Q: What surface of the target does the binder cover?

A: It covers a helical stretch and the neighbouring loops of a cytochrome c5 family protein from Oceanospirillaceae. All structures and outcomes here come from evaluating computer-modelled interfaces, with nothing measured.

Q: The target's sequence is MKKIIKLAMTVLIFAAPFGVQADGQAIYDKHCKGCHVAGVGNAPKPGDAASWEARIAKGEDAMLAVVVAGKGAMPPKGTCATCDETTLRAAINVLISQ

The starting design, a 91-residue minibinder, is QRFREYLRLLLSLSRRSLRRFRREIRRFFRRIGDARKGRVLAQLLDVLADDPDRDVRESAARQFAAMIEYLSSEEAKERVRELLEEAAQQQ

Predicted starting complex, target first:
């Protein structure tokens, strides 16, 4: 009985992160993917660990600040004027987890 | 409103029309002294024309349409809109 409860709780825990990821995925697809996948304006590409290492080492708050302010060819908030910081953080996590 | 209209126009352009629009974008931004911004916009048009992934092409079109509104001057916004509309009419 305890093993069945533990398994059920584990499944529920994994399901909850997918809900948050889904919101970030939509923003990533609309506002980040077009530039980052193709490397537009030297955007670091998804899955390119070497390009992301230093950025990830500075931390998620530092990456969020760059997205909010914009940098070089990347416009402020990736052009998502209605995105709050929680939403942008979710999109960043989609971008860097590939 | 204007975003959806420009997105529709961008997605309707042939590869040939995208290439001509790309040249006009590069020429205009070079003329006003903002060649870097012209190169970024041109790269988005290259993605829209050539990327094998439809979702990436559509994202590039959305980014281009959104970036029209974030251009630094009203003159640049109007000129880019004019060039896009001309490209759509001429195809």
């Amino acid at each position: 009985m305890k093993k069945i409860i533990k398994l059920a709780m584990t499944v529920l825990i994994f399901a909850a992160p997918f809900g948050v990821q889904a919101d970030g995925q939509a923003i990533y697809d609309k506002h980040c993917k077009g530039c980052h996948v193709a490397g537009v304006g030297n955007a670091p590409k998804p899955g390119d660990a070497a390009s992301w290492e230093a950025r990830i080492a500075k931390g998620e708050d530092a990456m969020l600040a760059v997205v909010v302010a914009g940098k070089g060819a990347m416009p402020p908030k990736g052009t998502c004027a209605t995105c709050d910081e929680t939403t942008l953080r979710a999109a960043i996590n989609v971008l860097i987890s590939q | 409103q204007r975003f959806r209209e420009y997105l529709r126009l961008l997605l309707s352009l042939s590869r040939r029309s995208l290439r001509r629009f790309r040249r006009e974008i590069r020429r205009f931004f070079r003329r006003i002294g903002d060649a870097r911004k012209g190169r970024v916009l041109a790269q988005l048009l290259d993605v829209l024309a050539d990327d094998p992934d439809r979702d990436v092409r559509e994202s590039a079109a959305r980014q281009f349409a959104a970036m029209i509104e974030y251009l630094s001057s009203e003159e640049a916004k109007e000129r880019v809109r004019e060039l896009l509309e001309e490209a759509a009419q001429q195809q």

How do they meet?

A: The binder's third helix lies against target Ala38, Val40, Gly41 and Ala73. Its fourth runs along the target's helical stretch from Asp29 to Val37 and reaches target Thr79.

Q: The first candidate changes binder Gln43 to Ser and Leu44 to Gln. If built, would it be expected to outbind the starting design?

A: Probably not; it would fall far short, and it has no reliable modelled pose. Both original third-helix residues rest against target Val40, and Gln43 hydrogen-bonds to the backbone of target Gly41. Serine may be too short, and glutamine too polar to replace leucine.

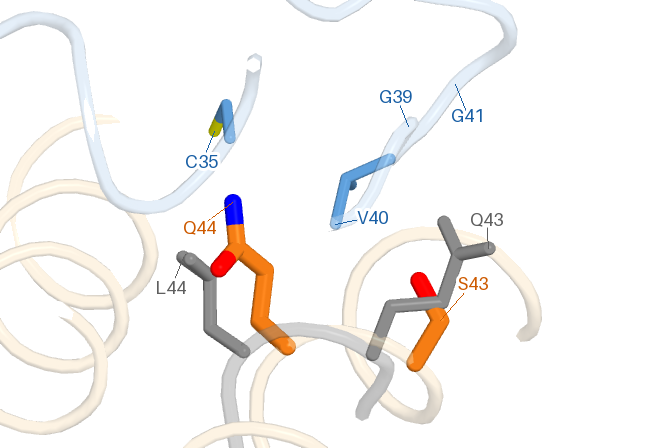
Gln43 to Ser and Leu44 to Gln near target Val40 and Gly41, with old side chains gray, new ones orange and target residues blue. These views use one predicted model apiece and draw its polar contacts as dashes; the text goes by what most predictions agree on, which may be fewer bonds.

Q: Are binder Leu44 to Val and Met67 to Ile likely to reinforce the interaction?

A: No, they likely undermine it badly, leaving its geometry uncertain. Valine has less reach toward target Val40, while Met67, on the fourth helix, only grazes target Ala73 and Thr79. Both replacements branch close to the backbone, which helices tend to disfavor.

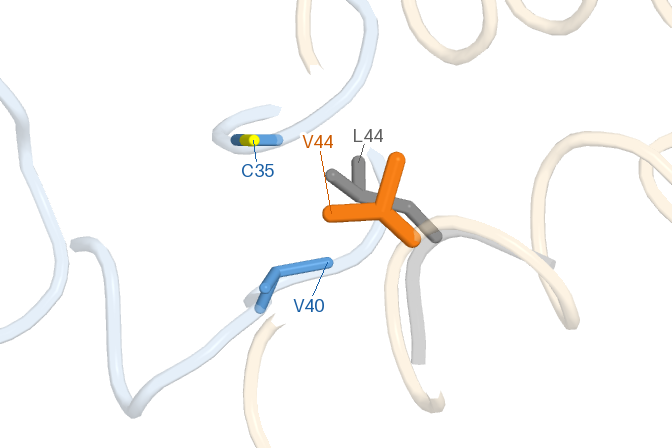
Leu44 to Val near target Cys35 and Val40.

Q: What do binder Gln43 to Glu and Met67 to His do to modelled affinity?

A: They raise predicted affinity greatly, making this the working design. Glu43 keeps glutamine's contacts. His67 hydrogen-bonds to the backbone of target Ala73 and rests against target Pro75, suggesting that a compact polar ring suits this loop. Binder Ser59 and Gln63 also gain hydrogen bonds to the backbone of target Lys30 and Gly78, respectively. The new contacts point toward histidine, though the changes come together.

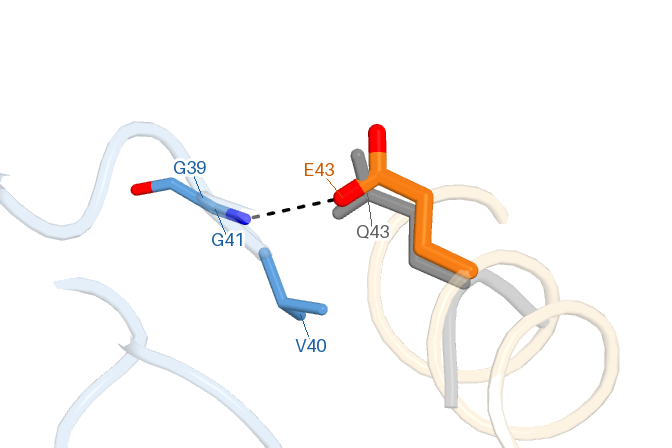
Gln43 to Glu near target Gly39, Val40 and Gly41.

Q: Verdict on binder Glu43 to Gln with Ala66 to Val?

A: Strongly detrimental, by prediction. Position 43 keeps its contacts, and fourth-helix position 66 still touches target Thr79. However, binder Val56 loses target Val37, and binder Gln63 no longer nestles against Thr79. Valine's extra bulk may hold the helix away.

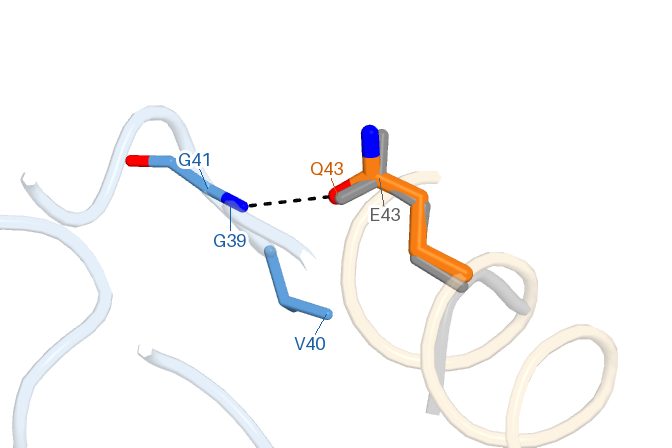
Glu43 to Gln beside target Val40 and Gly41.

Q: Would a candidate with binder Leu41 to Phe and Glu43 to Gln be expected to beat the working design at binding?

A: Most likely, yes, and both changes carry forward. The contacts do not explain the gain: third-helix position 41 has no lasting target contact with either residue, and Gln43 touches what Glu43 does. Since this candidate accommodates Gln43, Val66 looks the likelier cause of the previous loss.

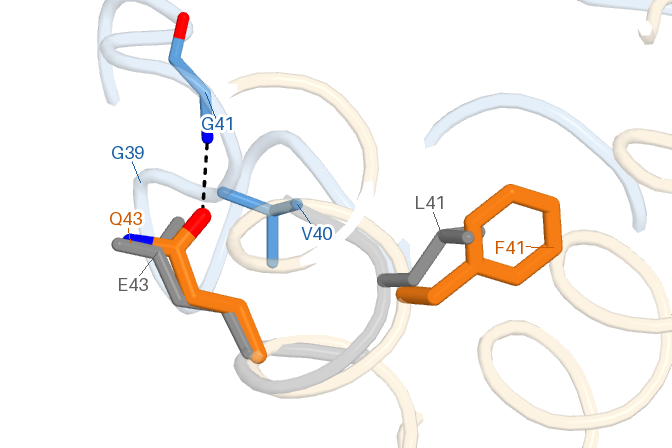
Glu43 to Gln and Leu41 to Phe, with target Gly39, Val40 and Gly41.

Q: Is the interaction likely to be strengthened by binder Val56 to Ser and Gln63 to Ile?

A: No, likely weakened. On the fourth helix, Val56 sits against target Lys33 and Val37, whereas serine only brushes Lys33 and Gly34. Gln63 hydrogen-bonds to target Thr79 and the backbone of target His31 and Gly78. Isoleucine touches target Cys35 and Pro75, but its side chain cannot make those bonds. Binder Ser59 also loses backbone bonds, and gains elsewhere, including a salt bridge from binder Asp53 to target Lys33, apparently fail to compensate.

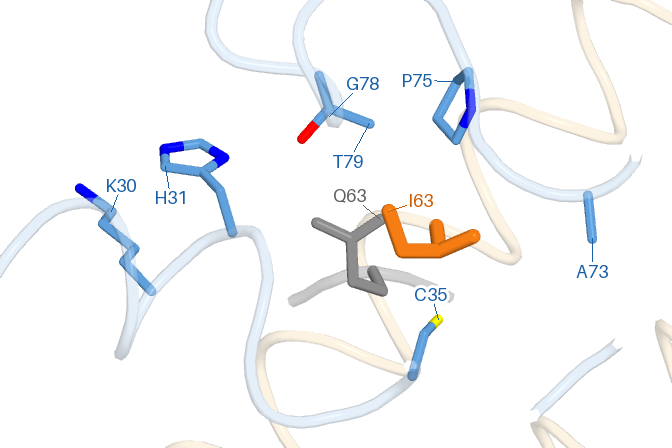
Gln63 to Ile among target His31, Cys35, Pro75, Gly78 and Thr79.

Q: How do binder Arg62 to Glu and His67 to Tyr affect computed affinity?

A: They are predicted to reduce it sharply. Fourth-helix position 62 still touches target Lys30, so the seemingly complementary charge adds no salt bridge. Tyr67 loses histidine's hydrogen bond to target Ala73 and its contact with Pro75, and binder Gln63 loses its bond to target Gly78. The larger ring may fit this loop poorly.

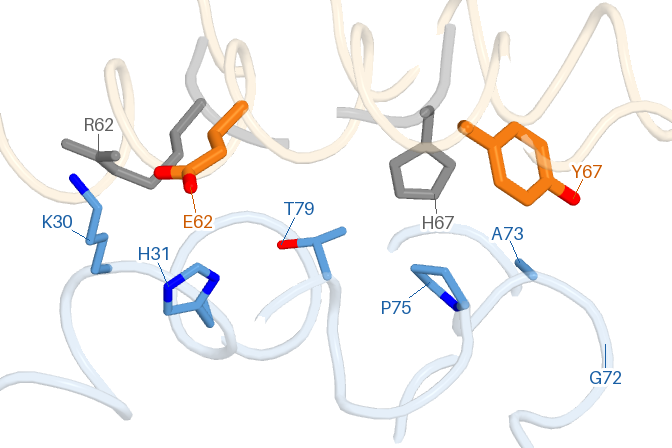
His67 to Tyr and Arg62 to Glu near target Lys30, His31, Ala73 and Pro75.

Q: And the verdict on binder Arg62 to Met with Gln63 to Pro?

A: Highly detrimental in the prediction, with no dependable placement on the target. Methionine might replace arginine's contact with target Lys30, but proline removes glutamine's hydrogen-bonding amide and tends to break a helix.

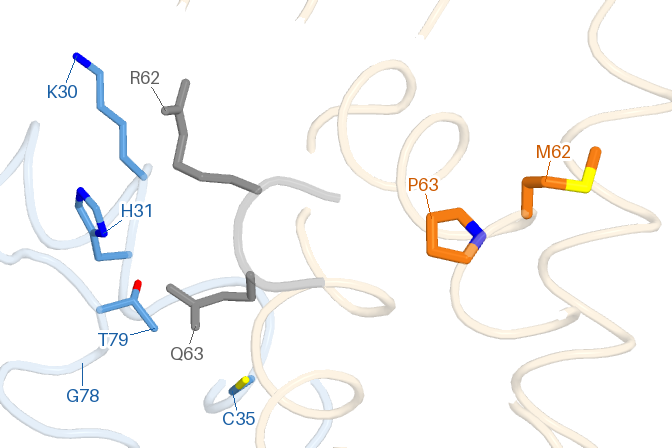
Gln63 to Pro and Arg62 to Met, laid onto the earlier design's pose near target Lys30, His31 and Thr79.

Q: Suppose binder Val56 goes to Gln and His67 to Tyr. Is that candidate predicted to bind better than the working design?

A: No, it is expected to trail by a wide margin. Gln56 keeps valine's contacts and adds hydrogen bonds to the backbone of target Lys33 and Gly34, and here Tyr67 retains histidine's contacts. Yet binder Val40 loses target Ala73, binder Ser59 loses target Lys33, and binder Gln63 again loses target Gly78. Local gains may come at the expense of the wider fit.

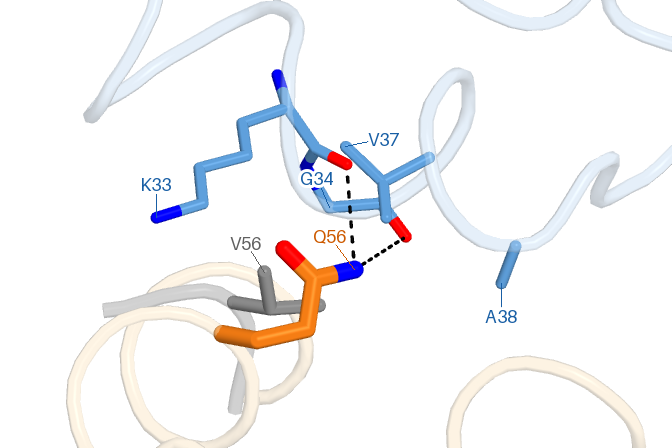
Val56 to Gln near target Lys33, Gly34 and Val37.

Q: Should binder Leu44 to Phe and Gln63 to Asn reinforce the interaction?

A: No, they likely undermine it severely, and the pose is unresolved. Phenylalanine may be too bulky where leucine meets target Val40. Asparagine keeps the amide but is a carbon shorter, perhaps too short to span target His31, Gly78 and Thr79.

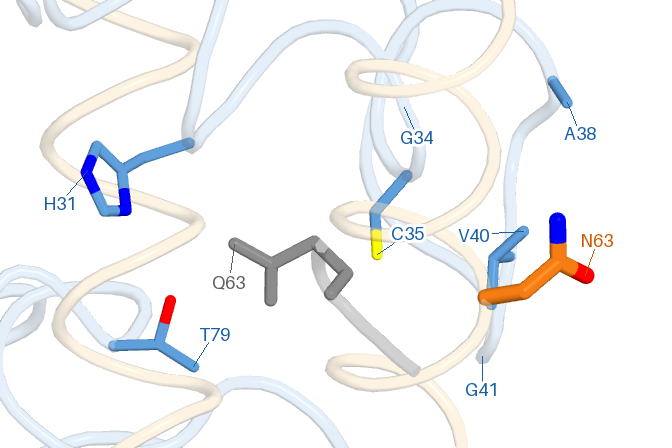
Gln63 to Asn, laid onto the earlier design's pose near target His31, Cys35 and Thr79.

Q: What happens to modelled affinity with binder Val40 to Ile and Arg62 to Phe?

A: Predicted affinity rises, and this becomes the working design. Ile40, on the third helix, keeps the contact with target Ala73. Phe62 touches target His31 as well as Lys30, plausibly because a flat ring suits both histidine and lysine's carbon chain. Binder Val47 and Gln63 also settle against target Ala38 and His31, respectively. Neither change can take sole credit.

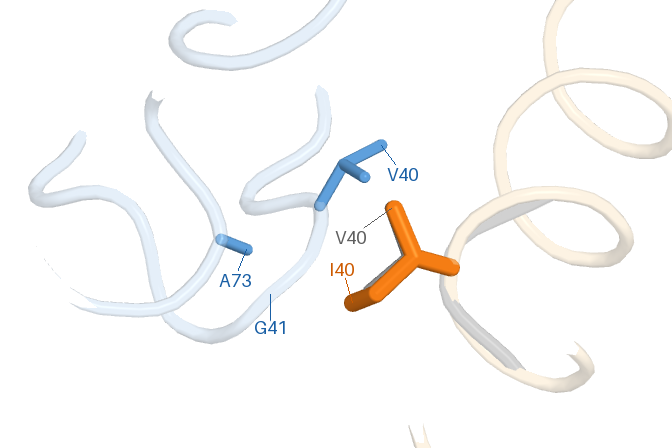
Binder Val40 to Ile near target Val40, Gly41 and Ala73.

Q: Verdict on binder Val56 to Trp with Phe62 to Val?

A: Very detrimental, as modelled. Tryptophan reaches the same target residues as Val56, while Val62 keeps target Lys30 but loses His31, presumably through its smaller size. Binder Val47 and Gln63 give up the packing just gained, although binder Asp55 forms a salt bridge with target Lys33.

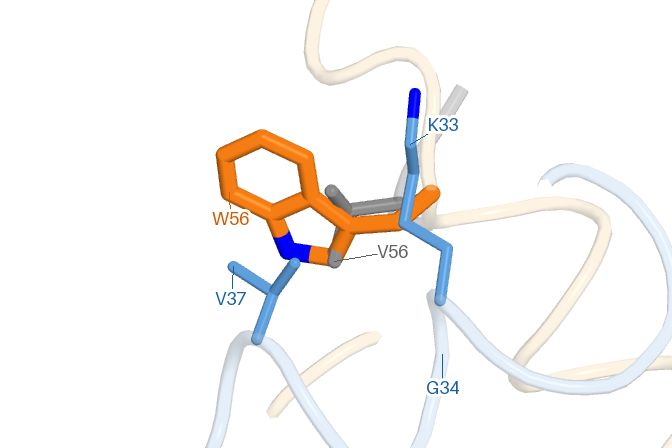
Val56 to Trp beside target Lys33, Gly34 and Val37.

Q: Built with binder Asp55 to Trp and Val56 to Gln, would the design be expected to bind more tightly?

A: Probably not; its predicted binding is much weaker. Asp55, on the fourth helix, only skims target Asp29 and Lys33, and tryptophan only skims Lys33. Gln56 again bonds to the target backbone, but binder Val47, Ser59 and Gln63 lose packing against target Ala38, Lys33 and His31, respectively. The longer side chain may disturb how the helices sit.

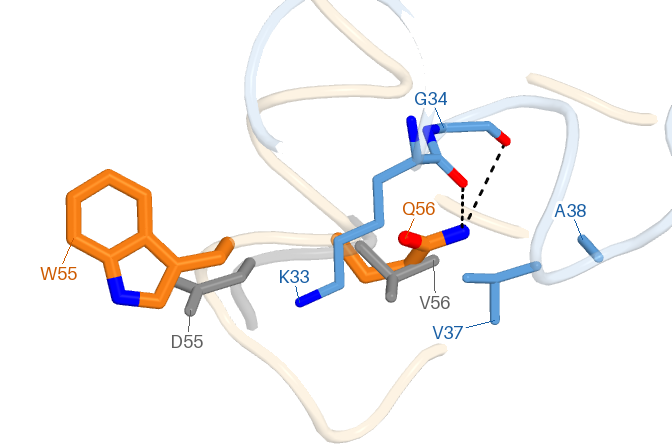
Val56 to Gln and Asp55 to Trp near target Lys33, Gly34 and Val37.

Q: Is the interaction likely to gain from binder Ile40 to Leu and Phe62 to Lys?

A: No, it likely suffers greatly, and no trustworthy pose emerges. Leucine alters the shape presented to target Ala73. Lysine removes the ring lying against target Lys30 and His31, though its charge alone is a weak explanation, since earlier working designs carry arginine there.

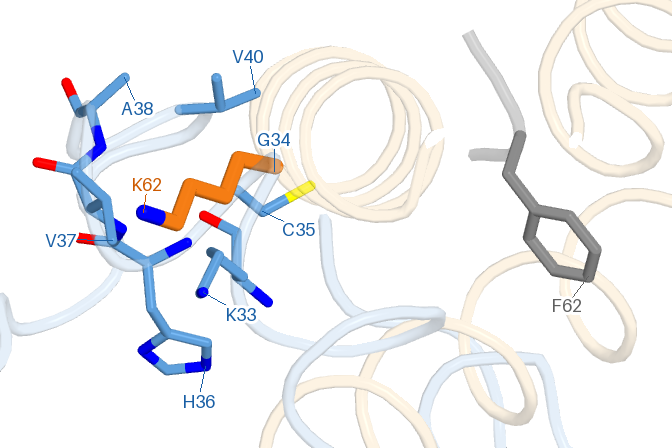
Phe62 to Lys, laid onto the earlier design's pose, with target Lys33, Gly34, Cys35 and Val37.

Q: What do binder Ile40 to Phe and Ala60 to Val do to computed affinity?

A: They cut predicted affinity steeply and leave the placement in doubt. Ile40 meets target Ala73, and fourth-helix Ala60 lies just within reach of target Gly34. Both changes add bulk, so crowding at either site is plausible.

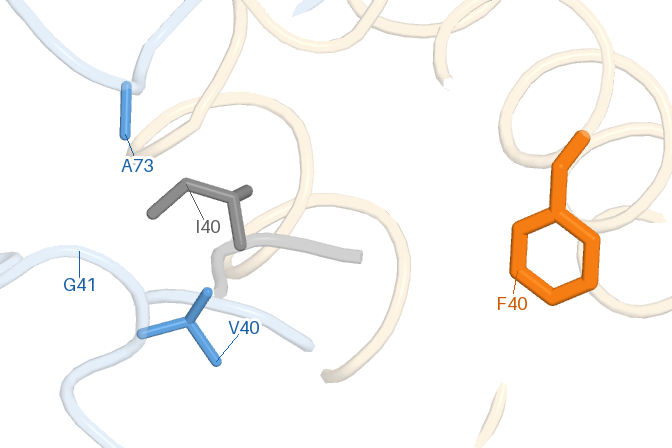
Ile40 to Phe, laid onto the earlier design's pose near target Val40, Gly41 and Ala73.

Q: Verdict on binder Phe62 to Arg with Gln63 to Ser?

A: Predicted to be strongly detrimental, without a convincing pose. Arginine gives up the ring against target His31, but earlier designs dock with it. That puts more suspicion on serine, probably too short to reproduce glutamine's bonds to target His31, Gly78 and Thr79.

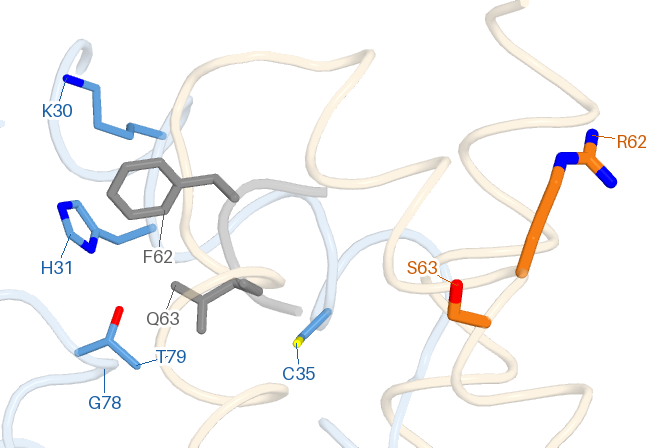
Gln63 to Ser and Phe62 to Arg, laid onto the earlier design's pose near target Lys30, His31, Gly78 and Thr79.

Q: Which design is best overall?

A: The one carrying Val40 to Ile, Leu41 to Phe, Arg62 to Phe and Met67 to His. It has a confidently modelled interface and is predicted to bind far better than the start.

Its sequence is QRFREYLRLLLSLSRRSLRRFRREIRRFFRRIGDARKGRIFAQLLDVLADDPDRDVRESAAFQFAAHIEYLSSEEAKERVRELLEEAAQQQ

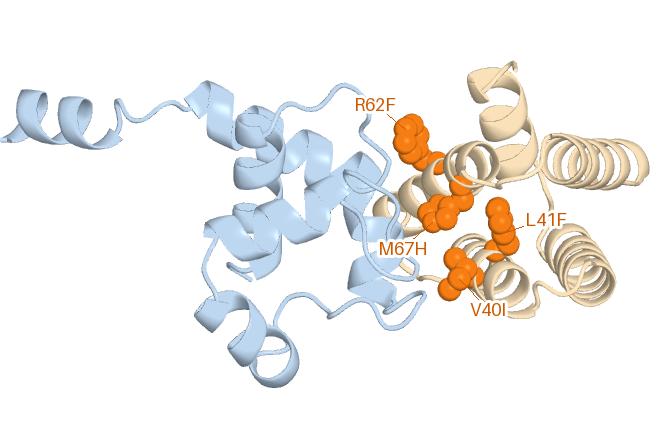
The whole final complex, with the target pale blue, the binder pale orange and side chains that differ from the start as orange spheres.

Q: What does this target want from a binder?

A: On the binder's fourth helix, the predictions favor side chains that hydrogen-bond to exposed target backbone: Ser59 to Asp29, Lys30 and Gly34, Gln63 to His31 and Gly78, and His67 to Ala73. Around them, they favor compact Val56 against target Lys33 and Val37, aromatic Phe62 against target Lys30 and His31, small Ala66 against target Thr79, and Tyr70 along target Pro75, Pro76 and Thr79.

On the third helix, they favor aliphatic Ile40, Leu44 and Val47 against target Ala73, Val40 and Ala38, respectively, with glutamine or glutamate at 43 reaching the backbone of target Gly41. Binder Phe41 accompanies a gain without steady target contact.

Because the changes come in pairs, individual blame is uncertain. Still, the predictions disfavor replacing binder Gln63, Leu44 or Val56, enlarging Ala60 or Ala66, and putting tyrosine at 67 or leucine or phenylalanine at 40. They also warn against gaining a hydrogen bond or salt bridge at the cost of the surrounding fit.